# Mutating a helical minibinder against a PD(D/E)XK endonuclease domain-containing protein

Target sequence: MNNGKEITEERPSNQQVGNAGLYWVCYKLTLHGWNVLPTSRNARGVDIVIYNEDASVKRTVQVKTLSKRNAVPLGGHLGNLIADVMIIVRKPAVEPEAFLLTPSEVHSIVHRMEKDGRVSYWLEPKAYERADFLDNWDKVWGEERKAGDSTSNT

Starting binder sequence: GDDDDDFDDDELEEKLLRLMLEMFKKLFEELKQEGLTREEQRKRAKKMWKKFRKEMKEMKKKMKQ

Computed backbone of the complex, before any changes:
């Protein structure tokens, strides 16, 4: 039993991890009663469009997926934070975790780094690991309306 | 203890990701069918996830023999 560590050449690609997170979020949103429309391609800042049963509420979602407890890279500027909610998924095939943030929440915790004249933005694990973000699927409704939340099912 | 070090195996994780993607892709193609109620969609989604979790446990067991 002494082998929990085997060095292998086959690592999951970022694309595999990202696609798994995307589908898992679609699955969770389906369970929470949303109609789910993933975008076909890099629709710049929006990975999923969702709407409720009578289409009175429509939301956009950005998904960031991590295979480990890592910071989320946001790139060199925050202009692509245009979705109504960002969902950070960790370990999608093993034991998925979800952290849900609005754009204002992202801006409030973002870490700016500058090296050699280049700026990059990150969400650090200690910053996004908040209880009010964890599994808070009701956040996709925004501040308006949600009549009781009894549809959540974890 | 009995931590999750069996998921330090990149090869196992890659296989699980491939299986997960195949199963979800099939699920969402099925959910596009007209006439499914919301409850039928949820039931299919739950069934698929349960099947994936079962296969994951079987793969982990084989890796530990």

The site on this PD(D/E)XK endonuclease domain-containing protein centers on a helix displaying A20, Y23, W24, Y27 and L31, flanked by loops carrying P12, E53 and P92 through P96. The 65-residue binder meets it with two helices. Helix 1 supplies L17, M20, L21, F24 and F28, while helix 2 adds A45, W49, F52 and a salt bridge from R38 to target E53.

All structures here are computer predictions, and every outcome is calculated from the modelled interface rather than measured. Each step mutates the parent sequence, meaning the best design so far. Residues belong to the binder unless identified as the target's.

## Step 1: E11R+E13A+L21S

On helix 1, E11 has no steady partner, E13 rests on target P12, and L21 nestles among target Q16, N19, A20 and Y23. The predicted effect is negative. R11 and A13 only graze the target, S21 keeps just target Y23, and R53 loses its hydrogen bond to the target V94 backbone. Serine is probably too small and polar to fill leucine's place.

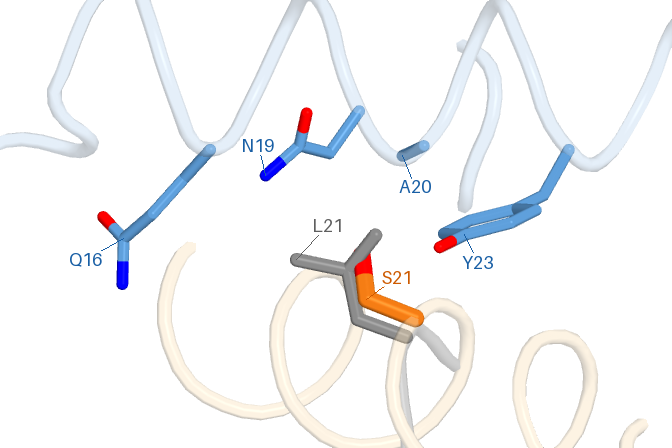
L21S beside target Q16, N19, A20 and Y23, with the old side chain gray, the new one orange and target residues blue. In every panel, a dashed line is a polar contact in that particular model; the description keeps to bonds found in a majority of the models.

## Step 2: K25R+L31H

Both helix 1 residues are peripheral, K25 brushing target Y23 and L31 brushing target T30. The calculation strongly disfavors the pair and finds no reliable binding arrangement. Such light contacts do not explain so large a loss.

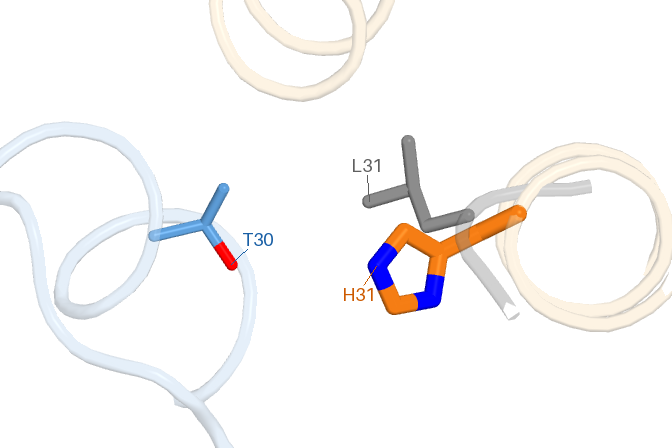
Binder mutation L31H near target T30.

## Step 3: M20G+A45L

M20 reaches from helix 1 to target A20, W24, P92 and A93, while A45 on helix 2 lies against target Y27. This variant is predicted to bind far worse, and its placement is uncertain. Glycine removes a nonpolar side chain and tends to weaken helices, and leucine may crowd the target tyrosine. Either could be responsible.

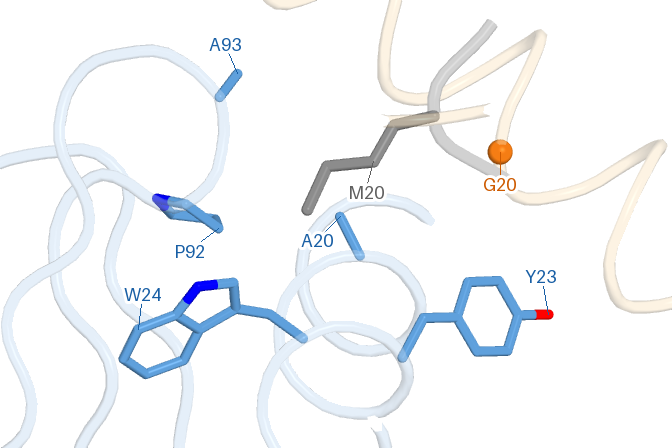
M20G with target A20, Y23, W24, P92 and A93.

## Step 4: D5H+F24R

D5, in the N-terminal loop, has no lasting contact, whereas F24 on helix 1 sits among target Y23, W24 and Y27. The predicted effect is strongly negative, leaving no trustworthy complex. The likelier cause is arginine, which brings a charge that is costly to bury in this aromatic patch.

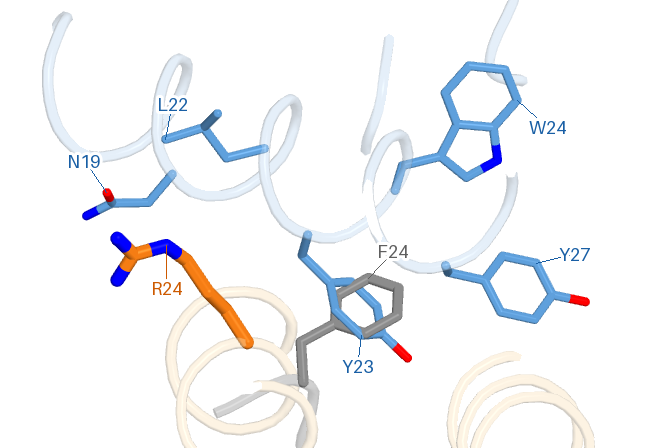
F24R with target N19, L22, Y23, W24 and Y27.

## Step 5: D10F+K25H+R42F

D10 skims target R11 and P12, K25 skims target Y23, and R42 on helix 2 leans on target L31. The combination is heavily disfavored by the calculation. No dependable contacts emerge, though replacing three charged residues with rings may suit the partly exposed rim poorly.

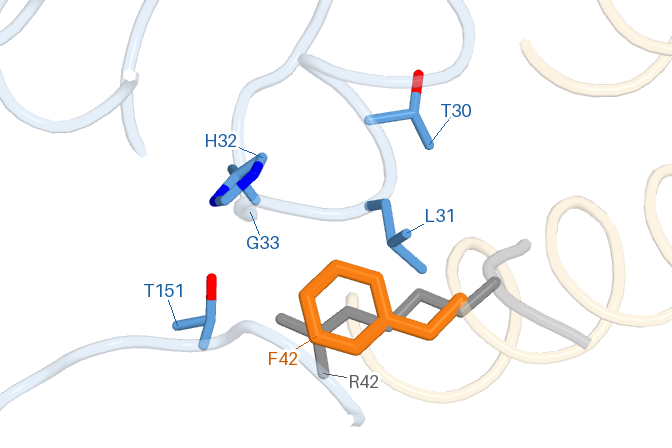
R42F near target T30, L31, H32 and G33.

## Step 6: L21W+K25L

L21 occupies the space between target Q16, N19, A20 and Y23, with K25 a turn away at the edge of that tyrosine. Predicted binding is much worse, and the binder cannot be placed with confidence. Tryptophan may overfill a space that serine underfills, although neither mutation is tested alone.

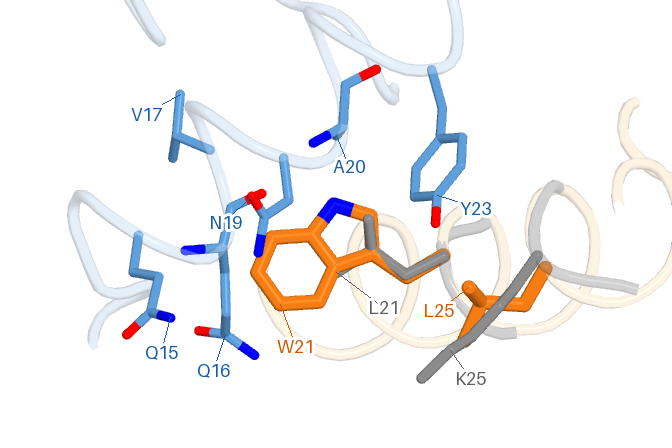
L21W+K25L laid onto the parent's pose, near target Q16, N19, A20 and Y23.

## Step 7: R18Y+F28W

Along helix 1, R18 just reaches target Q16, and F28 lies against target Y23, C26 and Y27. The calculation sharply disfavors this pair, with no settled binding mode. Tryptophan remains aromatic, but its larger ring system may not fit where phenylalanine does.

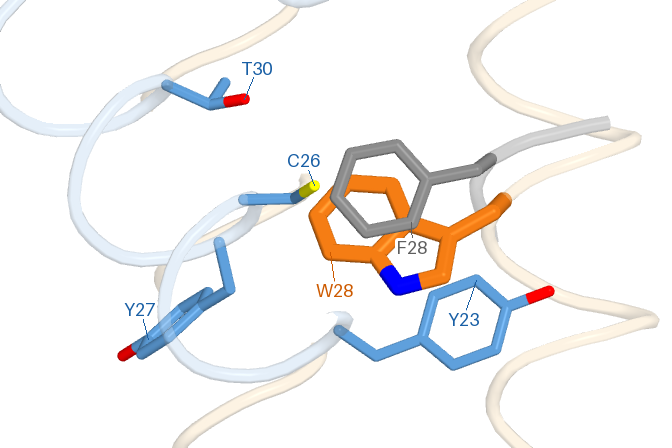
F28W laid onto the parent's pose, with target Y23, C26, Y27 and T30.

## Step 8: M20I+F52I

M20 spans target A20, W24, P92 and A93, and F52 meets that same A93 from helix 2. The predicted effect is large and negative. I20 retains only target A93, and I52 has no steady contact. L16 and M56 pick up target A93, but F7 loses target V94 and F28 loses target Y27. Isoleucine seems to lack the reach needed at these positions.

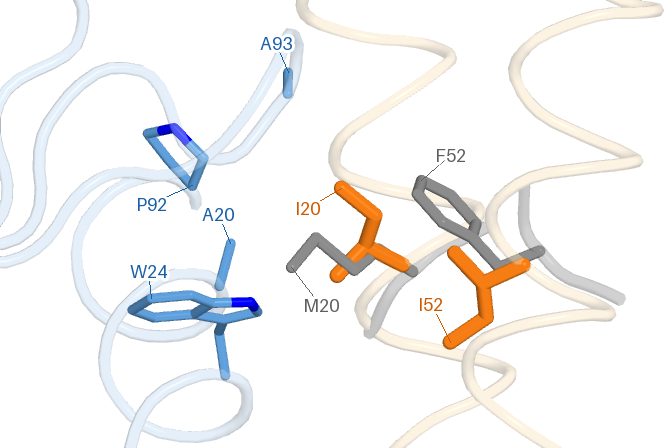
M20I+F52I with target A20, W24, P92 and A93.

## Step 9: D10E+M20F

D10 lightly contacts target R11 and P12, while M20 bridges the target's helix and its P92–A93 loop. The variant is predicted to bind much worse and yields no reliable geometry. The longer glutamate might disturb the start of helix 1, or the rigid ring might fit poorly among its present neighbors. The contacts cannot settle this.

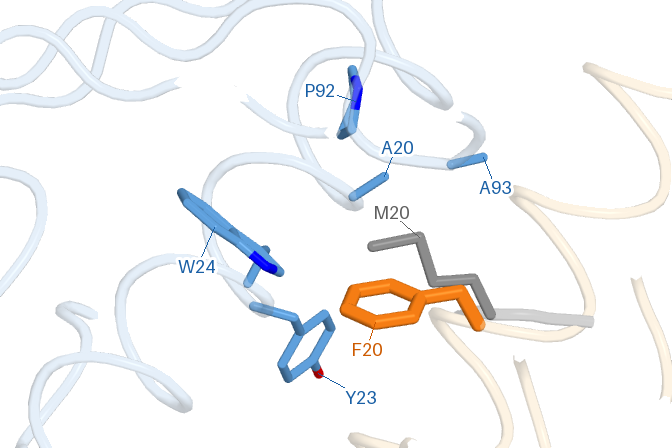
M20F laid onto the parent's pose, with target A20, Y23, W24, P92 and A93.

## Step 10: E13D+L17Y

E13 touches target P12, and L17 tucks between target P12, Q16, V17 and A93. These mutations are strongly disfavored by the calculation, and the complex is poorly defined. Tyrosine may be too bulky for that niche, and aspartate is a poorer helix former than glutamate.

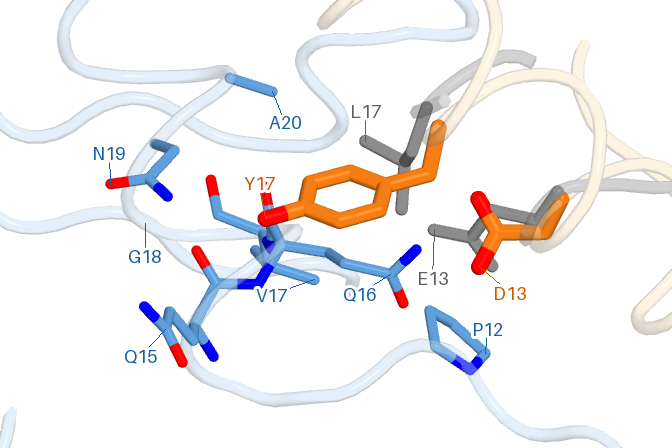
E13D+L17Y laid onto the parent's pose, near target P12, Q16, V17 and A20.

## Step 11: D5Y+Q41K

Neither D5 in the loop nor Q41 on helix 2 holds a steady target contact. The predicted effect is positive, and this variant becomes the parent sequence. Y5 still has no regular partner, while K41 lightly reaches target T30 and N35. Lysine's long, amine-tipped chain plausibly suits that polar edge, but the contacts are faint and Y5 may also contribute.

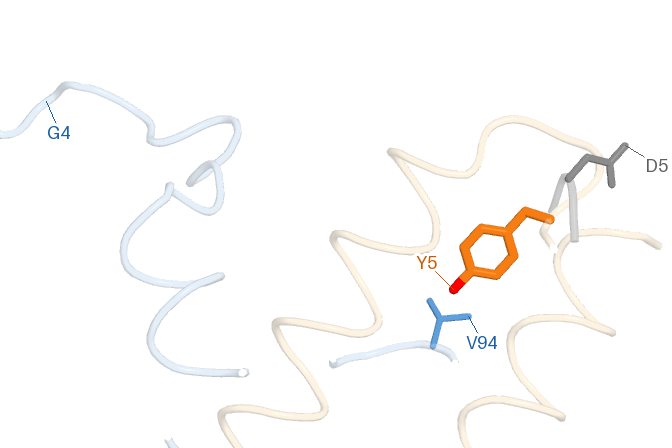
D5Y with target G4 and V94.

## Step 12: L31W+R42K

Binder L31 grazes target T30, and R42 rests on the target's own L31. The pair is predicted to bind worse than the new parent sequence. Yet W31 now lies against target T30, and K42 meets both target T30 and L31. The added contact brings no benefit and does not explain the loss.

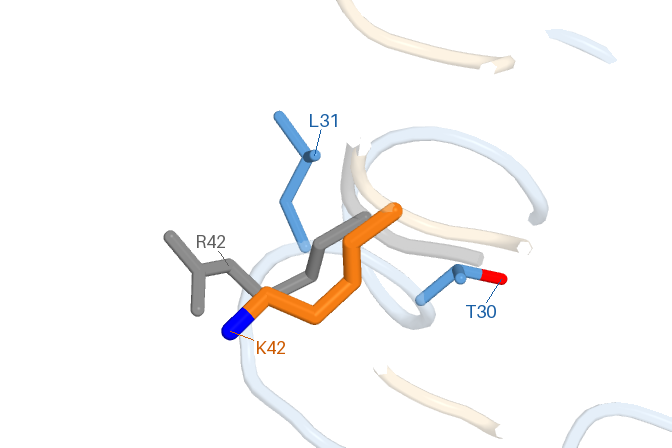
R42K beside target T30 and L31.

## Step 13: E14A+M20F+L21I

On helix 1, E14 contacts target P12; M20 contacts target A20, W24, P92 and A93; and L21 contacts target Q16, N19, A20 and Y23. The calculation favors this set, so all three mutations join the parent sequence.

A14 sits against target R11 and P12, F20 trades target P92 for Y23, and I21 keeps leucine's partners. Elsewhere, L17 loses target A93, F24 loses target W24, and W49 loses target P96. A ring contacting both target Y23 and W24 may outweigh those losses. Since M20F is also in the strongly disfavored step 9, context appears to matter: A14 or I21 may help accommodate it, or D10E may cause that earlier drop.

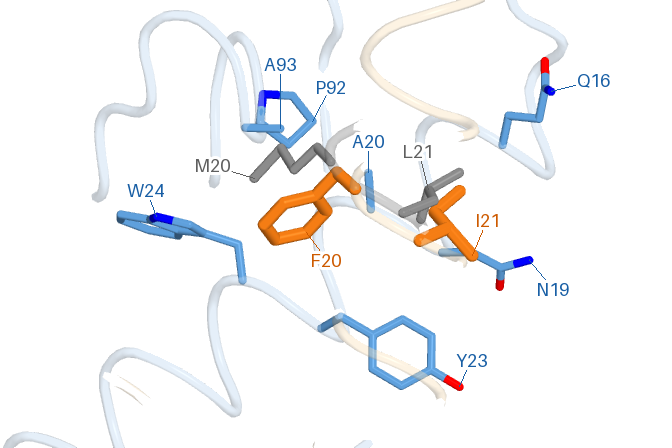
M20F+L21I with target Q16, N19, A20, Y23, W24, P92 and A93.

## Step 14: F20M+F28K+R53I

F20 and F28 together cover target Y23, W24 and Y27, while R53 on helix 2 now only brushes target A93 and V94. The predicted effect is severely negative, without a credible bound structure. Methionine at 20 is tolerated in the starting design, so the charge introduced at 28 is a likelier culprit, though R53I may contribute.

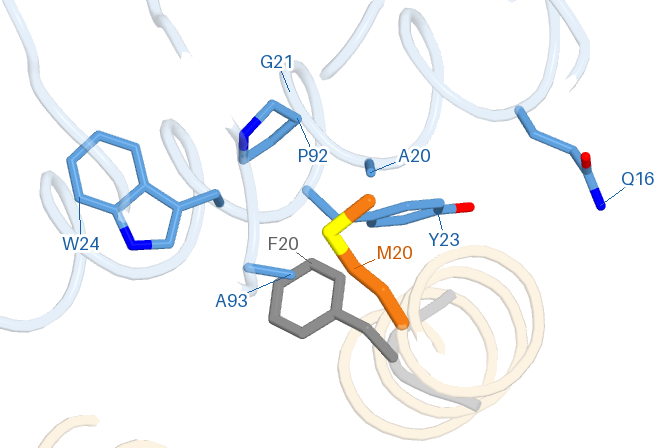
F20M laid onto the parent's pose, near target A20, Y23, W24 and A93.

## Step 15: M48I+W49Y

On helix 2, M48 has no consistent target partner, and W49 lies against target W24 and Y27. This variant is predicted to bind far worse, with its position unresolved. The smaller ring may cover less surface, or beta-branched isoleucine may disturb the binder's own helix.

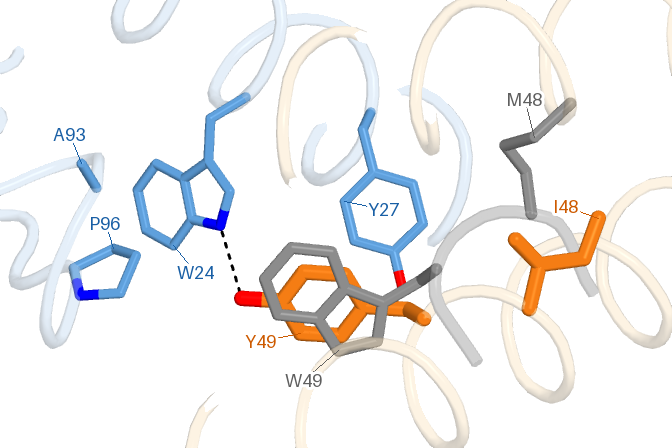
M48I+W49Y with target W24, Y27, A93 and P96.

## Step 16: L16E+A45L+K46E

L16 on helix 1 meets target V94, while A45 and K46 on helix 2 meet target Y27 and L31, respectively. The calculation heavily disfavors the trio and gives no dependable arrangement. A45L again accompanies a large loss, hinting at limited room, but two new carboxylates beside nonpolar target residues could also explain it.

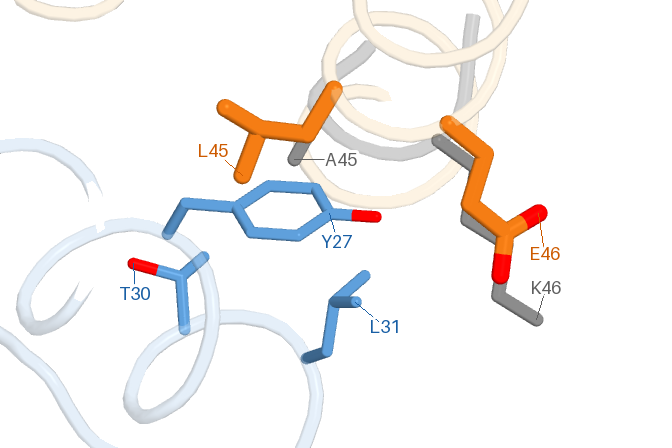
A45L+K46E near target Y27, T30 and L31.

## Step 17: D4S+L16V+W49Y

Loop residue D4 has no steady contact, L16 touches target V94, and W49 touches target W24 and Y27. The predicted effect is neutral, so the parent sequence stays. Neither S4 nor V16 engages the target, Y49 keeps target Y27, and L17 gains target P92. Tyrosine's tolerance here points toward M48I as the trouble in step 15.

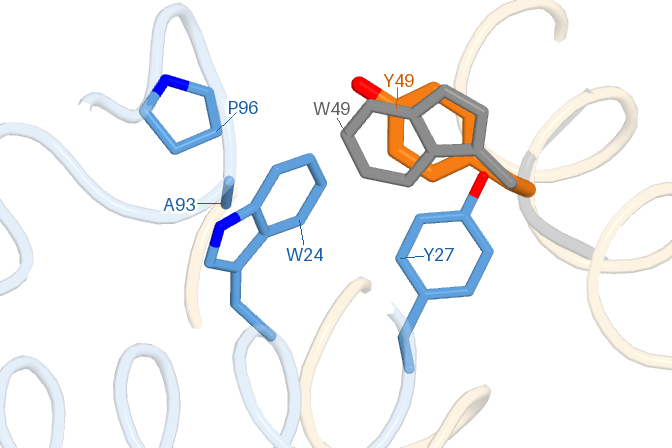
W49Y with target W24, Y27, A93 and P96.

## Step 18: D8Y+E11A+K25Q

D8 in the loop has no stable partner, E11 makes a backbone-to-backbone hydrogen bond with target E10, and K25 now rests on target Y23. Predicted binding is about the same, and the mutations are not kept. Y8 remains unengaged, A11 grazes target E10, and Q25 still meets target Y23. These three charges appear dispensable.

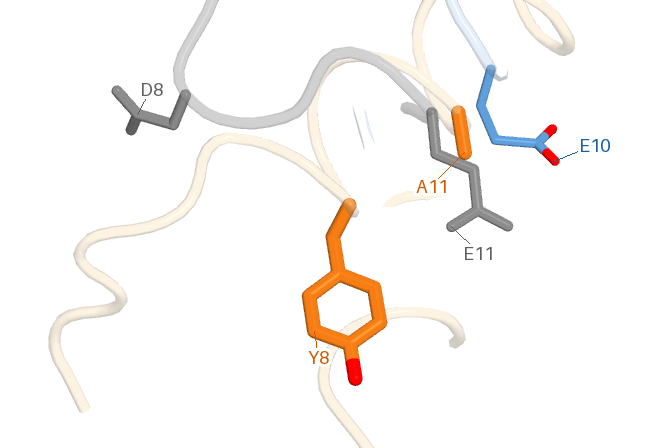
D8Y+E11A with target E10.

## Step 19: R38K+R42K

On helix 2, R38 contacts target G33 and forms a salt bridge with target E53. R42 lies against target L31 and hydrogen-bonds to its backbone. The calculation is essentially indifferent, leaving the parent sequence unchanged. K38 preserves the salt bridge, and K42 keeps target L31 without the hydrogen bond. Lysine seems adequate at both positions, which casts suspicion on L31W in step 12.

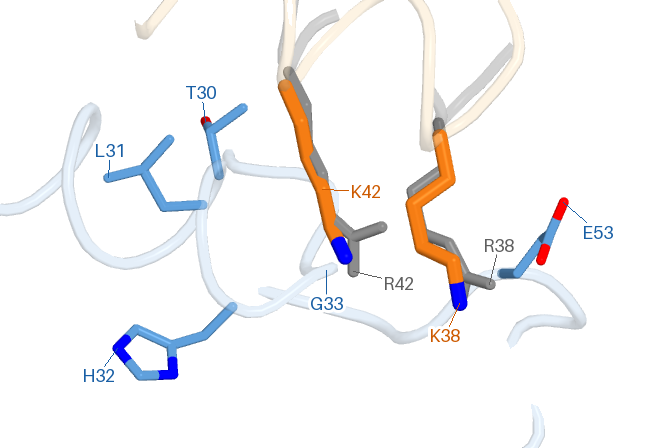
R38K+R42K with target T30, L31, H32, G33 and E53.

## The best design: D5Y+E14A+M20F+L21I+Q41K

Final binder sequence: GDDDYDFDDDELEAKLLRLFIEMFKKLFEELKQEGLTREEKRKRAKKMWKKFRKEMKEMKKKMKQ

This design combines steps 11 and 13 and is predicted to bind far better than the start. Its interface is modelled with confidence and includes a hydrogen bond from K41 to target N35.

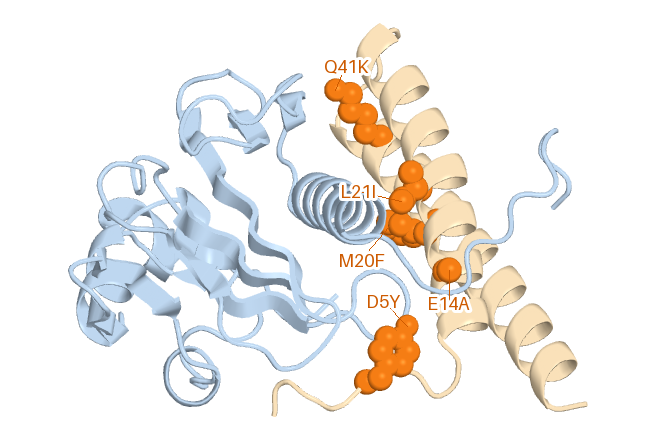
The final complex, with the target pale blue, the binder pale orange and side chains that differ from the start as orange spheres.

## What this target wants from a binder

Every step changes several residues, so individual preferences are inferences. The predictions favor a closely fitted nonpolar face on helix 1. F20, F24 and F28 cover target Y23, W24 and Y27, with F20 favored in the company of A14 and I21. Medium aliphatic side chains suit positions 17 and 21, and alanine fits at 14 beside target R11 and P12.

On helix 2, they favor a small residue at 45 and an aromatic at 49 against target Y27, with F52 reaching target A93. Long, positively charged side chains suit the rim: arginine or lysine at 38 for target E53 and at 42 beside target L31, and lysine at 41 for target N35.

The predictions argue against charges at 24 and 28, larger rings at 17, 21, 28 and 31, leucine at 45, glycine or isoleucine at 20, and serine at 21. Binder positions 10, 31 and 48 also deserve caution, since variants that change them fare poorly despite little or no direct target contact in their parents.